# Fitting a nanobody to sulfopyruvate decarboxylase, swap by swap

An aspartate sits on a surface helix of the alpha subunit of sulfopyruvate decarboxylase from Euryarchaeota, with a greasy isoleucine next door and a positively charged arginine one turn away. This protein is our target, and the binder is a 123-residue nanobody.

Target sequence: MKVDSSEAVYAGMKDAGIDFAVSVPCVNLRTVLEMVDADPAIMHVPVTREEEGFGVAAGAHMAGKTTAILMQNSGLGNSVNVLASLYSLYHIPITMIVSHRGTEGEFMEAQVPMGRATGDILRILEIPFRTPRSPAEARESIGELTDISLRTSKAVAVLLDVSYW

Starting nanobody: EVQLLESGGGEVQPGGSLRLSCAASGFTFRSSLMSWYRQAPGKQREWVSIIATDGYSLYAESVKGRFTISRDNAKNTLYLQMSSLRAEDTAVYYCARYKRKYGSSDPLGYEYWGQGTLVTVKP

Predicted starting complex, target first:
């Protein structure tokens, strides 16, 4: 019996003490976002664009929240500037929970170029990241990455590829 | 009992090198997030470097390129290789272990600290 992939992500968010989440909905994150919406301890702000979400989360951080953003990897491309010019420059922590499309097993060819670029964008921006291969690893990775984020004041990412779900 | 024992500090000329060690006991070292901090006289303790359980490492901007953190899980030992040392690196260096406490109203958890080892870079 397999532990539910979405439950593990939500449990990792709870373990990490995340109490503020911004999101741009996508298929793989649907169940996670339902769990987040049902949790009164997490303030959830859905946004239309990922760059906007990073701005909202920065304000929440300044108000004392432990923040996450939930998005598809295409949103990383939309957010390179805000990650460099706001987060990196001013040392703002955030945990990015990323549905990583365009990896092995991807049916949509349009997703492949960004899928290949995702890791390189994170490396160029010096954003620590993990690609957990199981629900247990995802839960642990979210906790460890959030701890790193809070202690170093860096943005961090967990990449949940096509095979994770 | 968690114990963290730092060693390897001393006096060094500018541009010199030192290797710090931290012997750890009383917990499962290989599953712990480990870090180095330092505190110069009259200043707040500042983060220097952190190493994750899989060896992934991060550094404060002020030491990047000059310091290397590593761990030996077989020996339960954390290391900090320091090179190109500068006067501003003079501080007491602390080994630290972090453990998150589930179910606590304080989400930051607890840190355990060693006694520290003094590094002096002569002017």
């Amino acid at each position: 019996m397999k532990v539910d992939s979405s439950e593990a992500v939500y449990a990792g968010m709870k373990d990490a003490g995340i109490d503020f989440a911004v999101s741009v909905p996508c298929v793989n994150l649907r169940t996670v976002l339902e769990m987040v919406d049902a949790d009164p301890a997490i303030m959830h702000v859905p946004v239309t664009r990922e760059e906007e979400g990073f701005g909202v989360a920065a304000g929440a951080h300044m108000a004392g929240k432990t923040t996450a953003i939930l998005m598809q990897n295409s949103g990383l491309g939309n957010s390179v500037n805000v990650l460099a010019s706001l987060y990196s420059l001013y040392h703002i922590p955030i945990t990015m929970i990323v549905s990583h499309r365009g990896t092995e097993g991807e049916f949509m060819e349009a997703q492949v170029p960004m899928g290949r670029a995702t890791g390189d964008i994170l490396r160029i921006l010096e954003i620590p990241f993990r690609t957990p291969r199981s629900p247990a690893e995802a839960r642990e990775s979210i906790g460890e990455l959030t701890d790193i984020s809070l202690r170093t004041s860096k943005a961090v990412a967990v990449l949940l590829d096509v095979s994770y779900w | 009992e968690v114990q963290l024992l730092e060693s390897g500090g001393g006096e060094v000329q500018p541009g010199g090198s030192l290797r710090l060690s931290c012997a750890a006991s009383g917990f499962t070292f290989r599953s712990s997030l480990m870090s180095w901090y330092r505190q110069a006289p009259g200043k707040q303790r500042e983060w220097v470097s952190i190493i994750a359980t899989d060896g992934y490492s991060l550094y404060a901007e002020s030491v990047k390129g000059r310091f290397t953190i590593s761990r030996d899980n077989a020996k339960n030992t954390l290391y900090l290789q320091m090179s190109s040392l500068r006067a501003e690196d003079t501080a007491v260096y602390y080994c630290a272990r972090y453990k998150r406490k589930y179910g606590s109203s304080d989400p930051l958890g607890y840190e355990y600290w060693g006694q520290g080892t003094l590094v002096t870079v002569k002017p």

All structures and binding outcomes here are computed predictions, not measurements. Each candidate is made from the current lead, the best design so far, and compared with it. Swaps are always in the binder, whose three variable loops are CDR1, CDR2 and CDR3. Numbering runs sequentially along each chain and follows no antibody scheme.

## Tyrosine 56 to leucine, leucine 58 to histidine

Problem: Up, down or flat: where does predicted binding go after these CDR2 swaps?

Solution: Down. One position loses an aromatic ring and the other gains a polar one. Neither the starting design nor this candidate has a reliable placement on the target, so contacts cannot explain the drop.

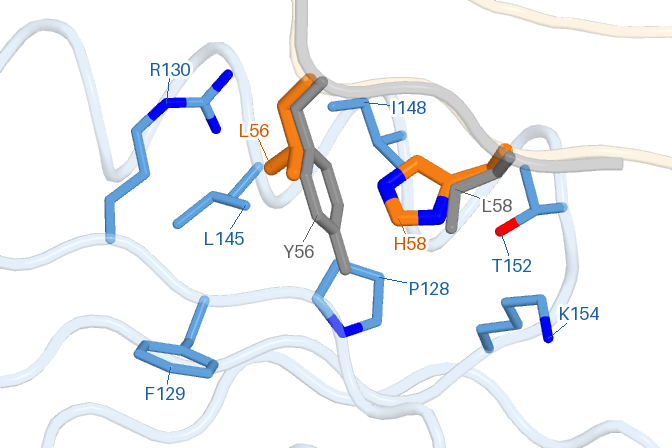
Leucine 58 to histidine and tyrosine 56 to leucine near target Pro128, Ile148 and Lys154, with old side chains gray, new ones orange and target residues blue. In every panel, a dashed line is a polar contact in that particular model; the discussion ignores those that don't recur across predictions.

## Leucine 33 to glycine, isoleucine 50 to asparagine, threonine 53 to valine, tyrosine 102 to glycine

Problem: Is it fair to say that this candidate, altered in all three loops, outperforms the current lead?

Solution: No, it is predicted to underperform. Glycines remove side chains and loosen the backbone, which may be costly, but there is no trustworthy pose to check that against.

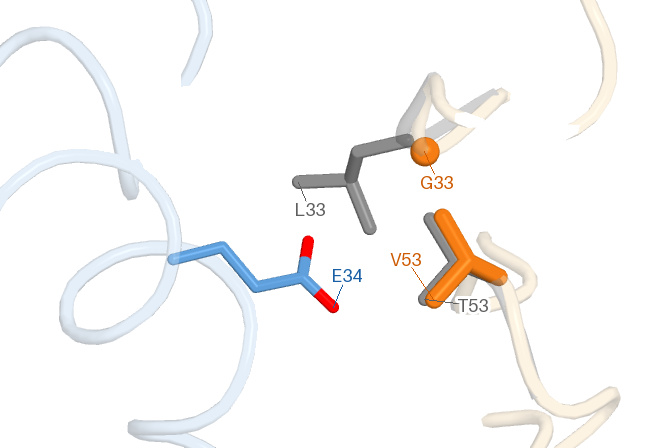
Threonine 53 to valine and leucine 33 to glycine with target Glu34, the old binder overlaid on the new pose.

## Aspartate 54 to glutamate, tyrosine 98 to aspartate

Problem: Pick the word for this candidate's predicted binding: stronger or weaker?

Solution: Weaker. An acid in CDR2 grows longer, and another replaces a ring in CDR3. The binder's position remains uncertain, and neither swap can be singled out.

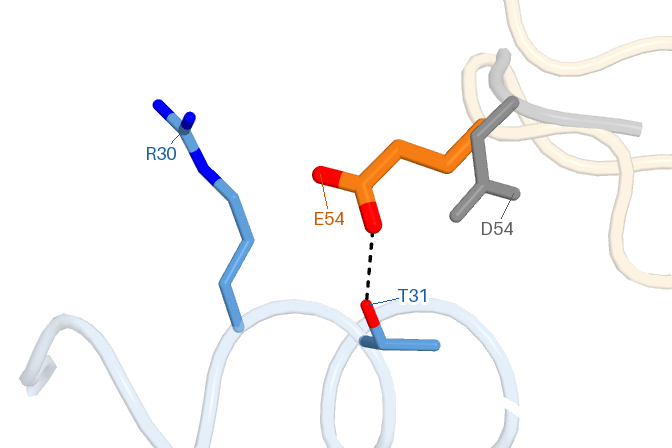
Aspartate 54 to glutamate with target Arg30 and Thr31, the old binder overlaid on the new pose.

## Tyrosine 98 to aspartate

Problem: Would you expect this CDR3 swap alone to help the binder engage the target?

Solution: No, it is expected to hinder engagement. A small, charged side chain seems a poor substitute for this ring, though no dependable contacts show why.

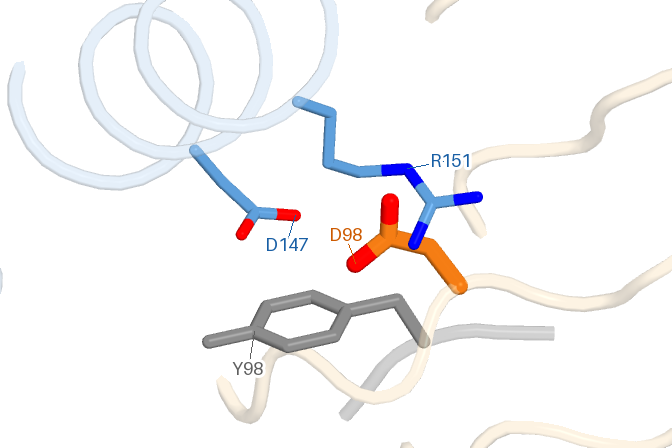
Tyrosine 98 to aspartate with target Asp147 and Arg151.

## Tyrosine 56 to phenylalanine, glutamate 111 to tyrosine

Problem: If the binder carries these swaps, does binding get stronger?

Solution: No, it is predicted to weaken. CDR2 loses a hydroxyl and CDR3 trades a charge for a ring, but the complex is too uncertain to interpret.

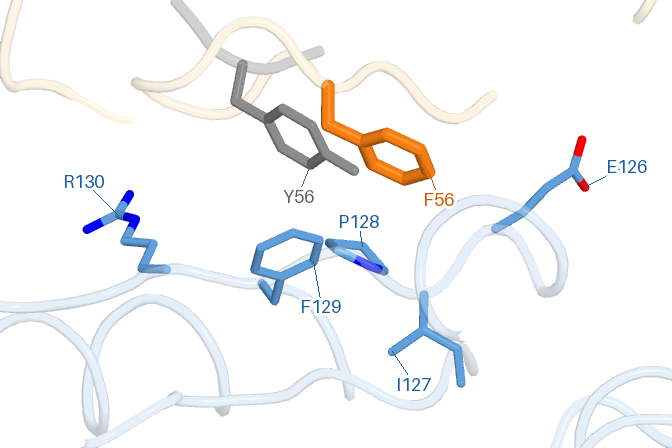
Tyrosine 56 to phenylalanine with the target stretch from Glu126 to Arg130.

## Tyrosine 98 to leucine, lysine 101 to phenylalanine, tyrosine 102 to arginine, glutamate 111 to methionine

Problem: Is modelled binding up, down or flat after this reworking of CDR3?

Solution: Down. The loop becomes more hydrophobic overall and still finds no clear seat on the target. The result belongs to the four swaps together.

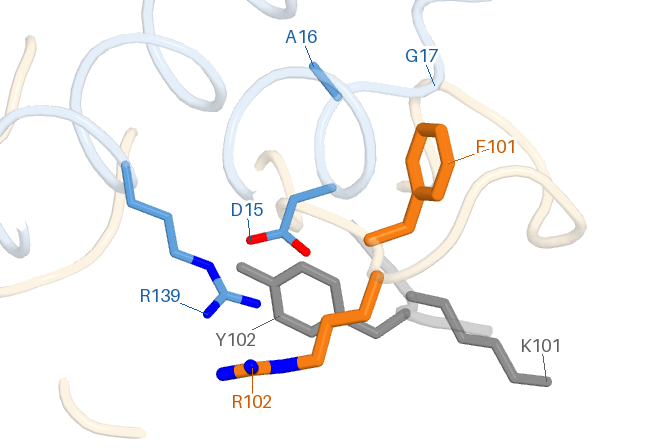
Tyrosine 102 to arginine and lysine 101 to phenylalanine with target Asp15, Ala16, Gly17 and Arg139.

## Leucine 58 to proline, tyrosine 59 to tryptophan, tyrosine 98 to arginine, tyrosine 102 to threonine

Problem: Does this candidate, changed in CDR2 and CDR3, outperform the current lead?

Solution: No, its predicted binding falls short. Proline may strain the CDR2 backbone, but without a settled pose that is a guess. The starting design remains the lead.

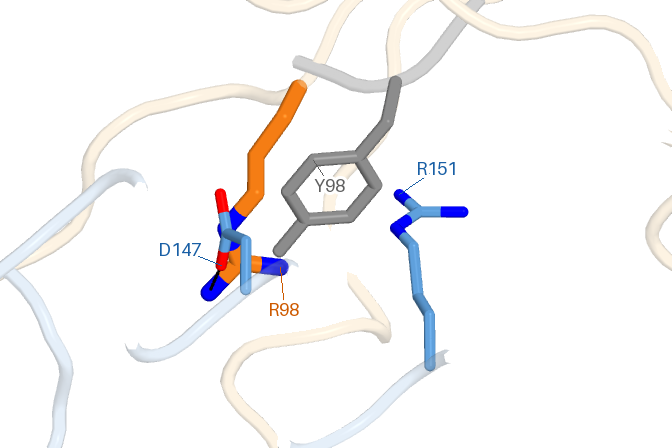
Tyrosine 98 to arginine with target Asp147 and Arg151.

## Tyrosine 59 to valine, tyrosine 102 to arginine

Problem: Stronger or weaker: which describes predicted binding with these two tyrosines replaced?

Solution: Stronger, and this candidate becomes the current lead. Its pose is reliable enough to read, yet the new contacts do not explain the gain. Val59 in CDR2 makes no consistent contact with the target, and Arg102 in CDR3 lies near target Arg139, a pairing of like charges that is normally unfavorable. Either swap may act indirectly, perhaps through loop shape.

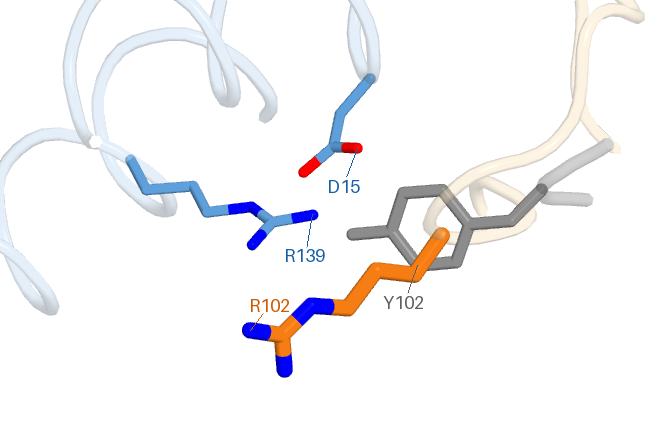
Tyrosine 102 to arginine with target Asp15 and Arg139.

## Tyrosine 98 to leucine

Problem: Should this CDR3 swap help the new lead engage the target?

Solution: No, predicted engagement seems unaffected, and the lead keeps its tyrosine. Tyr98 hydrogen-bonds to target Asp147 and rests against both Asp147 and Arg151. Leucine keeps only the Arg151 contact, while binder Glu111 stops packing against that arginine. In this setting, the lost contacts appear dispensable.

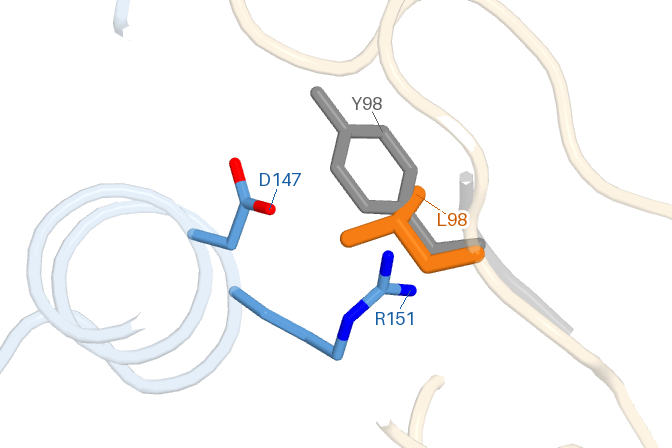
Tyrosine 98 to leucine with target Asp147 and Arg151.

## Leucine 58 to aspartate

Problem: If CDR2 carries an acid here, does binding get stronger?

Solution: Yes, it is predicted to strengthen, and the swap joins the lead. Leu58 leans on target Thr152 and Lys154, whereas aspartate forms a salt bridge with that lysine. Elsewhere, binder Tyr56 gains contact with target Ile148, and binder Lys64 loses its salt bridge to target Glu126. Matching the lysine's charge is probably worth more than a greasy contact beside it.

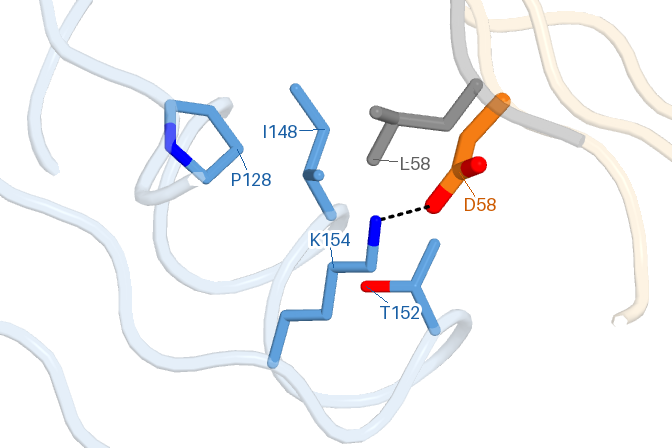
Leucine 58 to aspartate with target Pro128, Ile148, Thr152 and Lys154.

## Threonine 53 to arginine, aspartate 54 to glutamine, glycine 103 to tyrosine, proline 107 to tyrosine

Problem: Up, down or flat: how does computed binding respond to these larger side chains?

Solution: Far down. In the lead's CDR2, Thr53 hydrogen-bonds to target Glu144 and Asp54 forms a salt bridge with target Arg130. In CDR3, Gly103 has no lasting contact and Pro107 only grazes target Ala16, Gly17 and Thr66. The candidate has no credible pose. Disrupted polar pairs are one plausible cause, and added bulk is another.

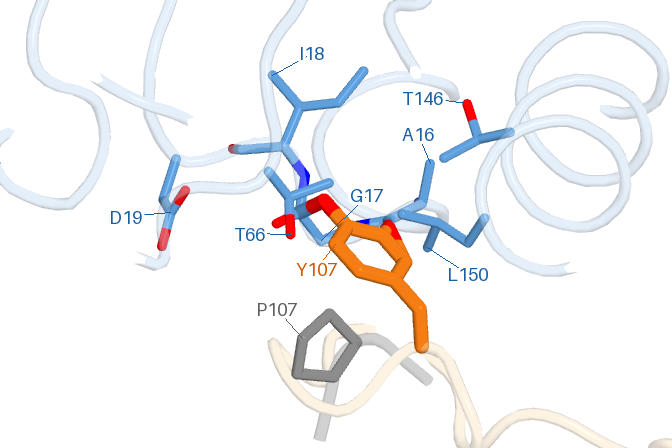
Proline 107 to tyrosine with target Ala16, Gly17, Thr66 and Leu150.

## Tyrosine 56 to phenylalanine, arginine 100 to valine

Problem: Is it correct to say that this candidate outperforms the current lead?

Solution: No, it is predicted to underperform by a wide margin. Phe56 in CDR2 preserves the tyrosine's contacts with target Pro128 and Ile148. In CDR3, Arg100 forms a salt bridge with target Asp147 and hydrogen-bonds to the backbone of target Asp15 and Ala16, while short, uncharged valine merely sits against Asp147. Losing the arginine is the likelier cause, although it is not tested alone.

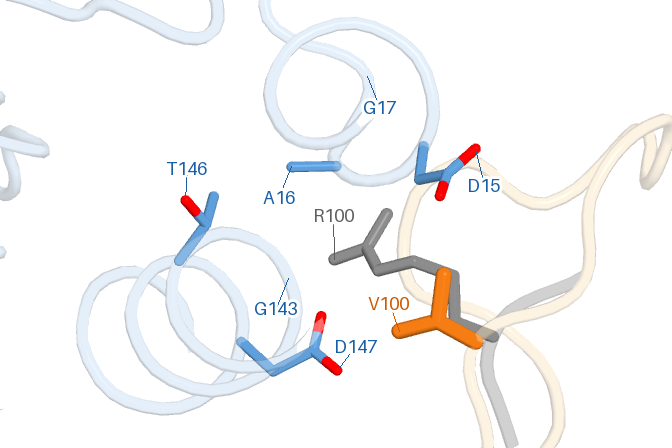
Arginine 100 to valine with target Asp15, Ala16, Gly143 and Asp147.

## Leucine 33 to tyrosine, aspartate 54 to tyrosine, tyrosine 56 to isoleucine, proline 107 to isoleucine

Problem: Pick the word for predicted binding after these swaps across all three loops: stronger or weaker?

Solution: Much weaker. The swaps replace the leucine touching target Asp147, the acid paired with Arg130, the ring lying on Pro128 and Ile148, and a proline at the interface's edge. The binder no longer settles in a definite position, so the blame cannot be divided.

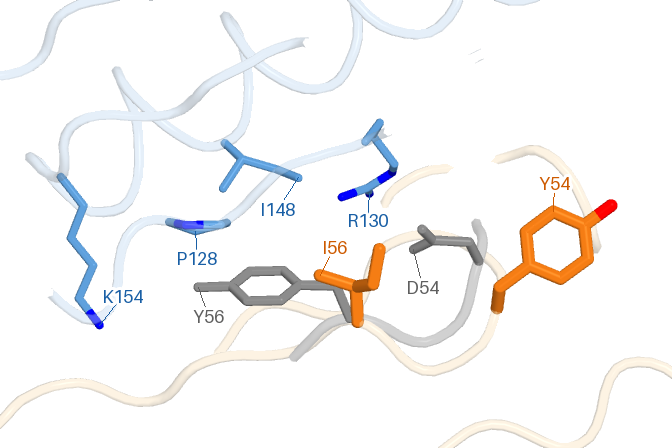
Tyrosine 56 to isoleucine and aspartate 54 to tyrosine with target Pro128, Arg130 and Ile148, the candidate overlaid on the earlier pose.

## Leucine 33 to tyrosine

Problem: Would you expect this CDR1 swap to help on its own?

Solution: No, it is predicted to hinder engagement severely. Leu33 fits against target Asp147, and tyrosine here is enough to leave the whole pose uncertain. The larger, stiffer side chain probably has no room against the target helix.

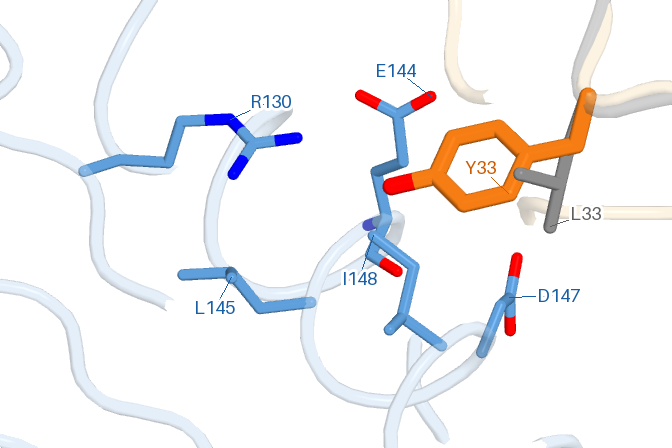
Leucine 33 to tyrosine with target Glu144, Asp147 and Ile148, the candidate overlaid on the earlier pose.

## Threonine 53 to isoleucine, aspartate 54 to glutamate, tyrosine 56 to lysine, tyrosine 98 to isoleucine

Problem: If the binder takes these CDR2 and CDR3 swaps, does binding strengthen?

Solution: No, modelled binding weakens sharply, and the placement becomes unreliable. The isoleucines remove hydroxyls from residues that hydrogen-bond to target Glu144 and Asp147. Glutamate lengthens the partner of target Arg130, and lysine brings a charge to the target's nonpolar Pro128 and Ile148. Any of these could contribute.

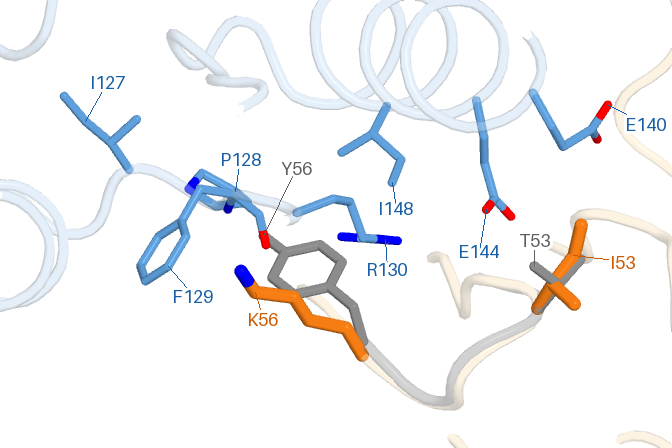
Tyrosine 56 to lysine and threonine 53 to isoleucine with target Pro128, Glu144 and Ile148, the candidate overlaid on the earlier pose.

## Lysine 101 to tyrosine, proline 107 to valine, glycine 109 to arginine, glutamate 111 to methionine

Problem: Up, down or flat: where do these CDR3 swaps take predicted binding?

Solution: Far up, and all four enter the lead. Where Gly109 has no stable contact, arginine forms a salt bridge with target Asp147, hydrogen-bonds to the backbone of Ala16 and lies along Leu150. Val107 settles against target Gly17, which the proline only brushes. Met111 gives up glutamate's salt bridge to target Arg151 and hardly reaches it, and position 101 has no steady partner before or after.

Elsewhere, binder Leu33 gains contact with target Ile148, binder Ile50 meets target Thr152, and binder Lys64 regains its bridge to target Glu126. Arg109 is a tempting explanation, since its charged tip and long stem suit these neighbors, but the credit belongs to the set.

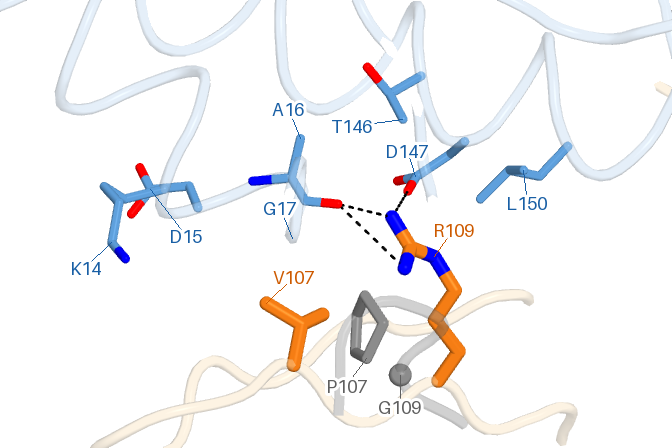
Proline 107 to valine and glycine 109 to arginine with target Ala16, Gly17, Asp147 and Leu150.

## Serine 57 to alanine, tyrosine 98 to leucine

Problem: Does this candidate outperform the new lead?

Solution: No, its predicted binding is far worse. Position 57 in CDR2 has no regular target contact as either residue. Tyr98 lies against target Asp147 and Arg151, while leucine reaches only Asp147, and the pose shifts. Binder Arg100 loses its hold on target Asp15, binder Ile50 slides from target Thr152 to Ile148, and binder Leu33 picks up target Glu144. The ring may help keep this interface aligned.

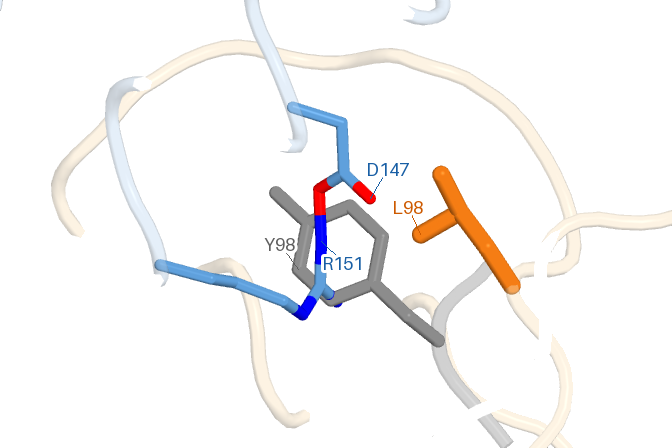
Tyrosine 98 to leucine with target Asp147 and Arg151.

## Serine 57 to alanine

Problem: Stronger or weaker: which fits predicted binding with this CDR2 swap alone?

Solution: Neither; it is about equal, and the lead stays unchanged. Neither serine nor alanine consistently touches the target. That points to Leu98, alone or together with Ala57, as the source of the previous drop. Leucine is tolerated there in an earlier lead, so the ring's value seems to depend on the surrounding interface.

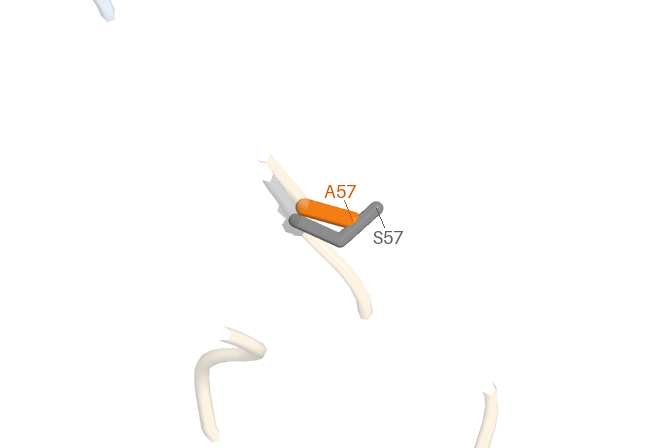
Serine 57 to alanine, with no target residue close enough to be drawn.

## The resulting design

The best design overall is the lead formed by lysine 101 to tyrosine, proline 107 to valine, glycine 109 to arginine and glutamate 111 to methionine. It also inherits tyrosine 59 to valine, tyrosine 102 to arginine and leucine 58 to aspartate. Its predicted binding is far better than the starting design's, and its interface is modelled with confidence.

Final nanobody: EVQLLESGGGEVQPGGSLRLSCAASGFTFRSSLMSWYRQAPGKQREWVSIIATDGYSDVAESVKGRFTISRDNAKNTLYLQMSSLRAEDTAVYYCARYKRYRGSSDVLRYMYWGQGTLVTVKP

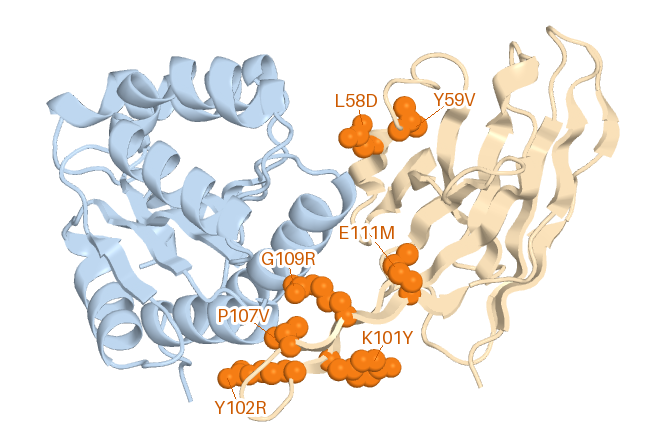
The whole final complex, with the target pale blue, the binder pale orange and side chains that differ from the start as orange spheres.

## What this target wants from a binder

The predictions favor long, positive side chains around target Asp147. Binder Arg100 and Arg109 both form salt bridges with it while hydrogen-bonding to nearby target backbone. In the final complex, binder Arg102 pairs with target Asp15 despite staying close to Arg139, and binder Val107 covers target Gly17.

Along the helix bearing Asp147, they favor nonpolar side chains of matching size: binder Leu33 against Asp147 and Ile148, the Tyr98 ring against Asp147 and Arg151, and Ile50 and framework Trp47 against Thr152. Hydrogen bonds run from binder Thr53 to target Glu144 and from framework Tyr37 to target Arg151.

Beside that helix, they favor a ring at binder position 56 over target Pro128 and Ile148, surrounded by complementary charges. Binder Asp54, Asp58 and Lys64 meet target Arg130, Lys154 and Glu126, respectively.

The predictions argue against a bulky ring at position 33, aspartate at 98, and combinations that remove Arg100 or disturb the polar pair at 53 and 54. They also favor keeping Tyr98 in the finished interface, even though leucine looks harmless there in an earlier lead.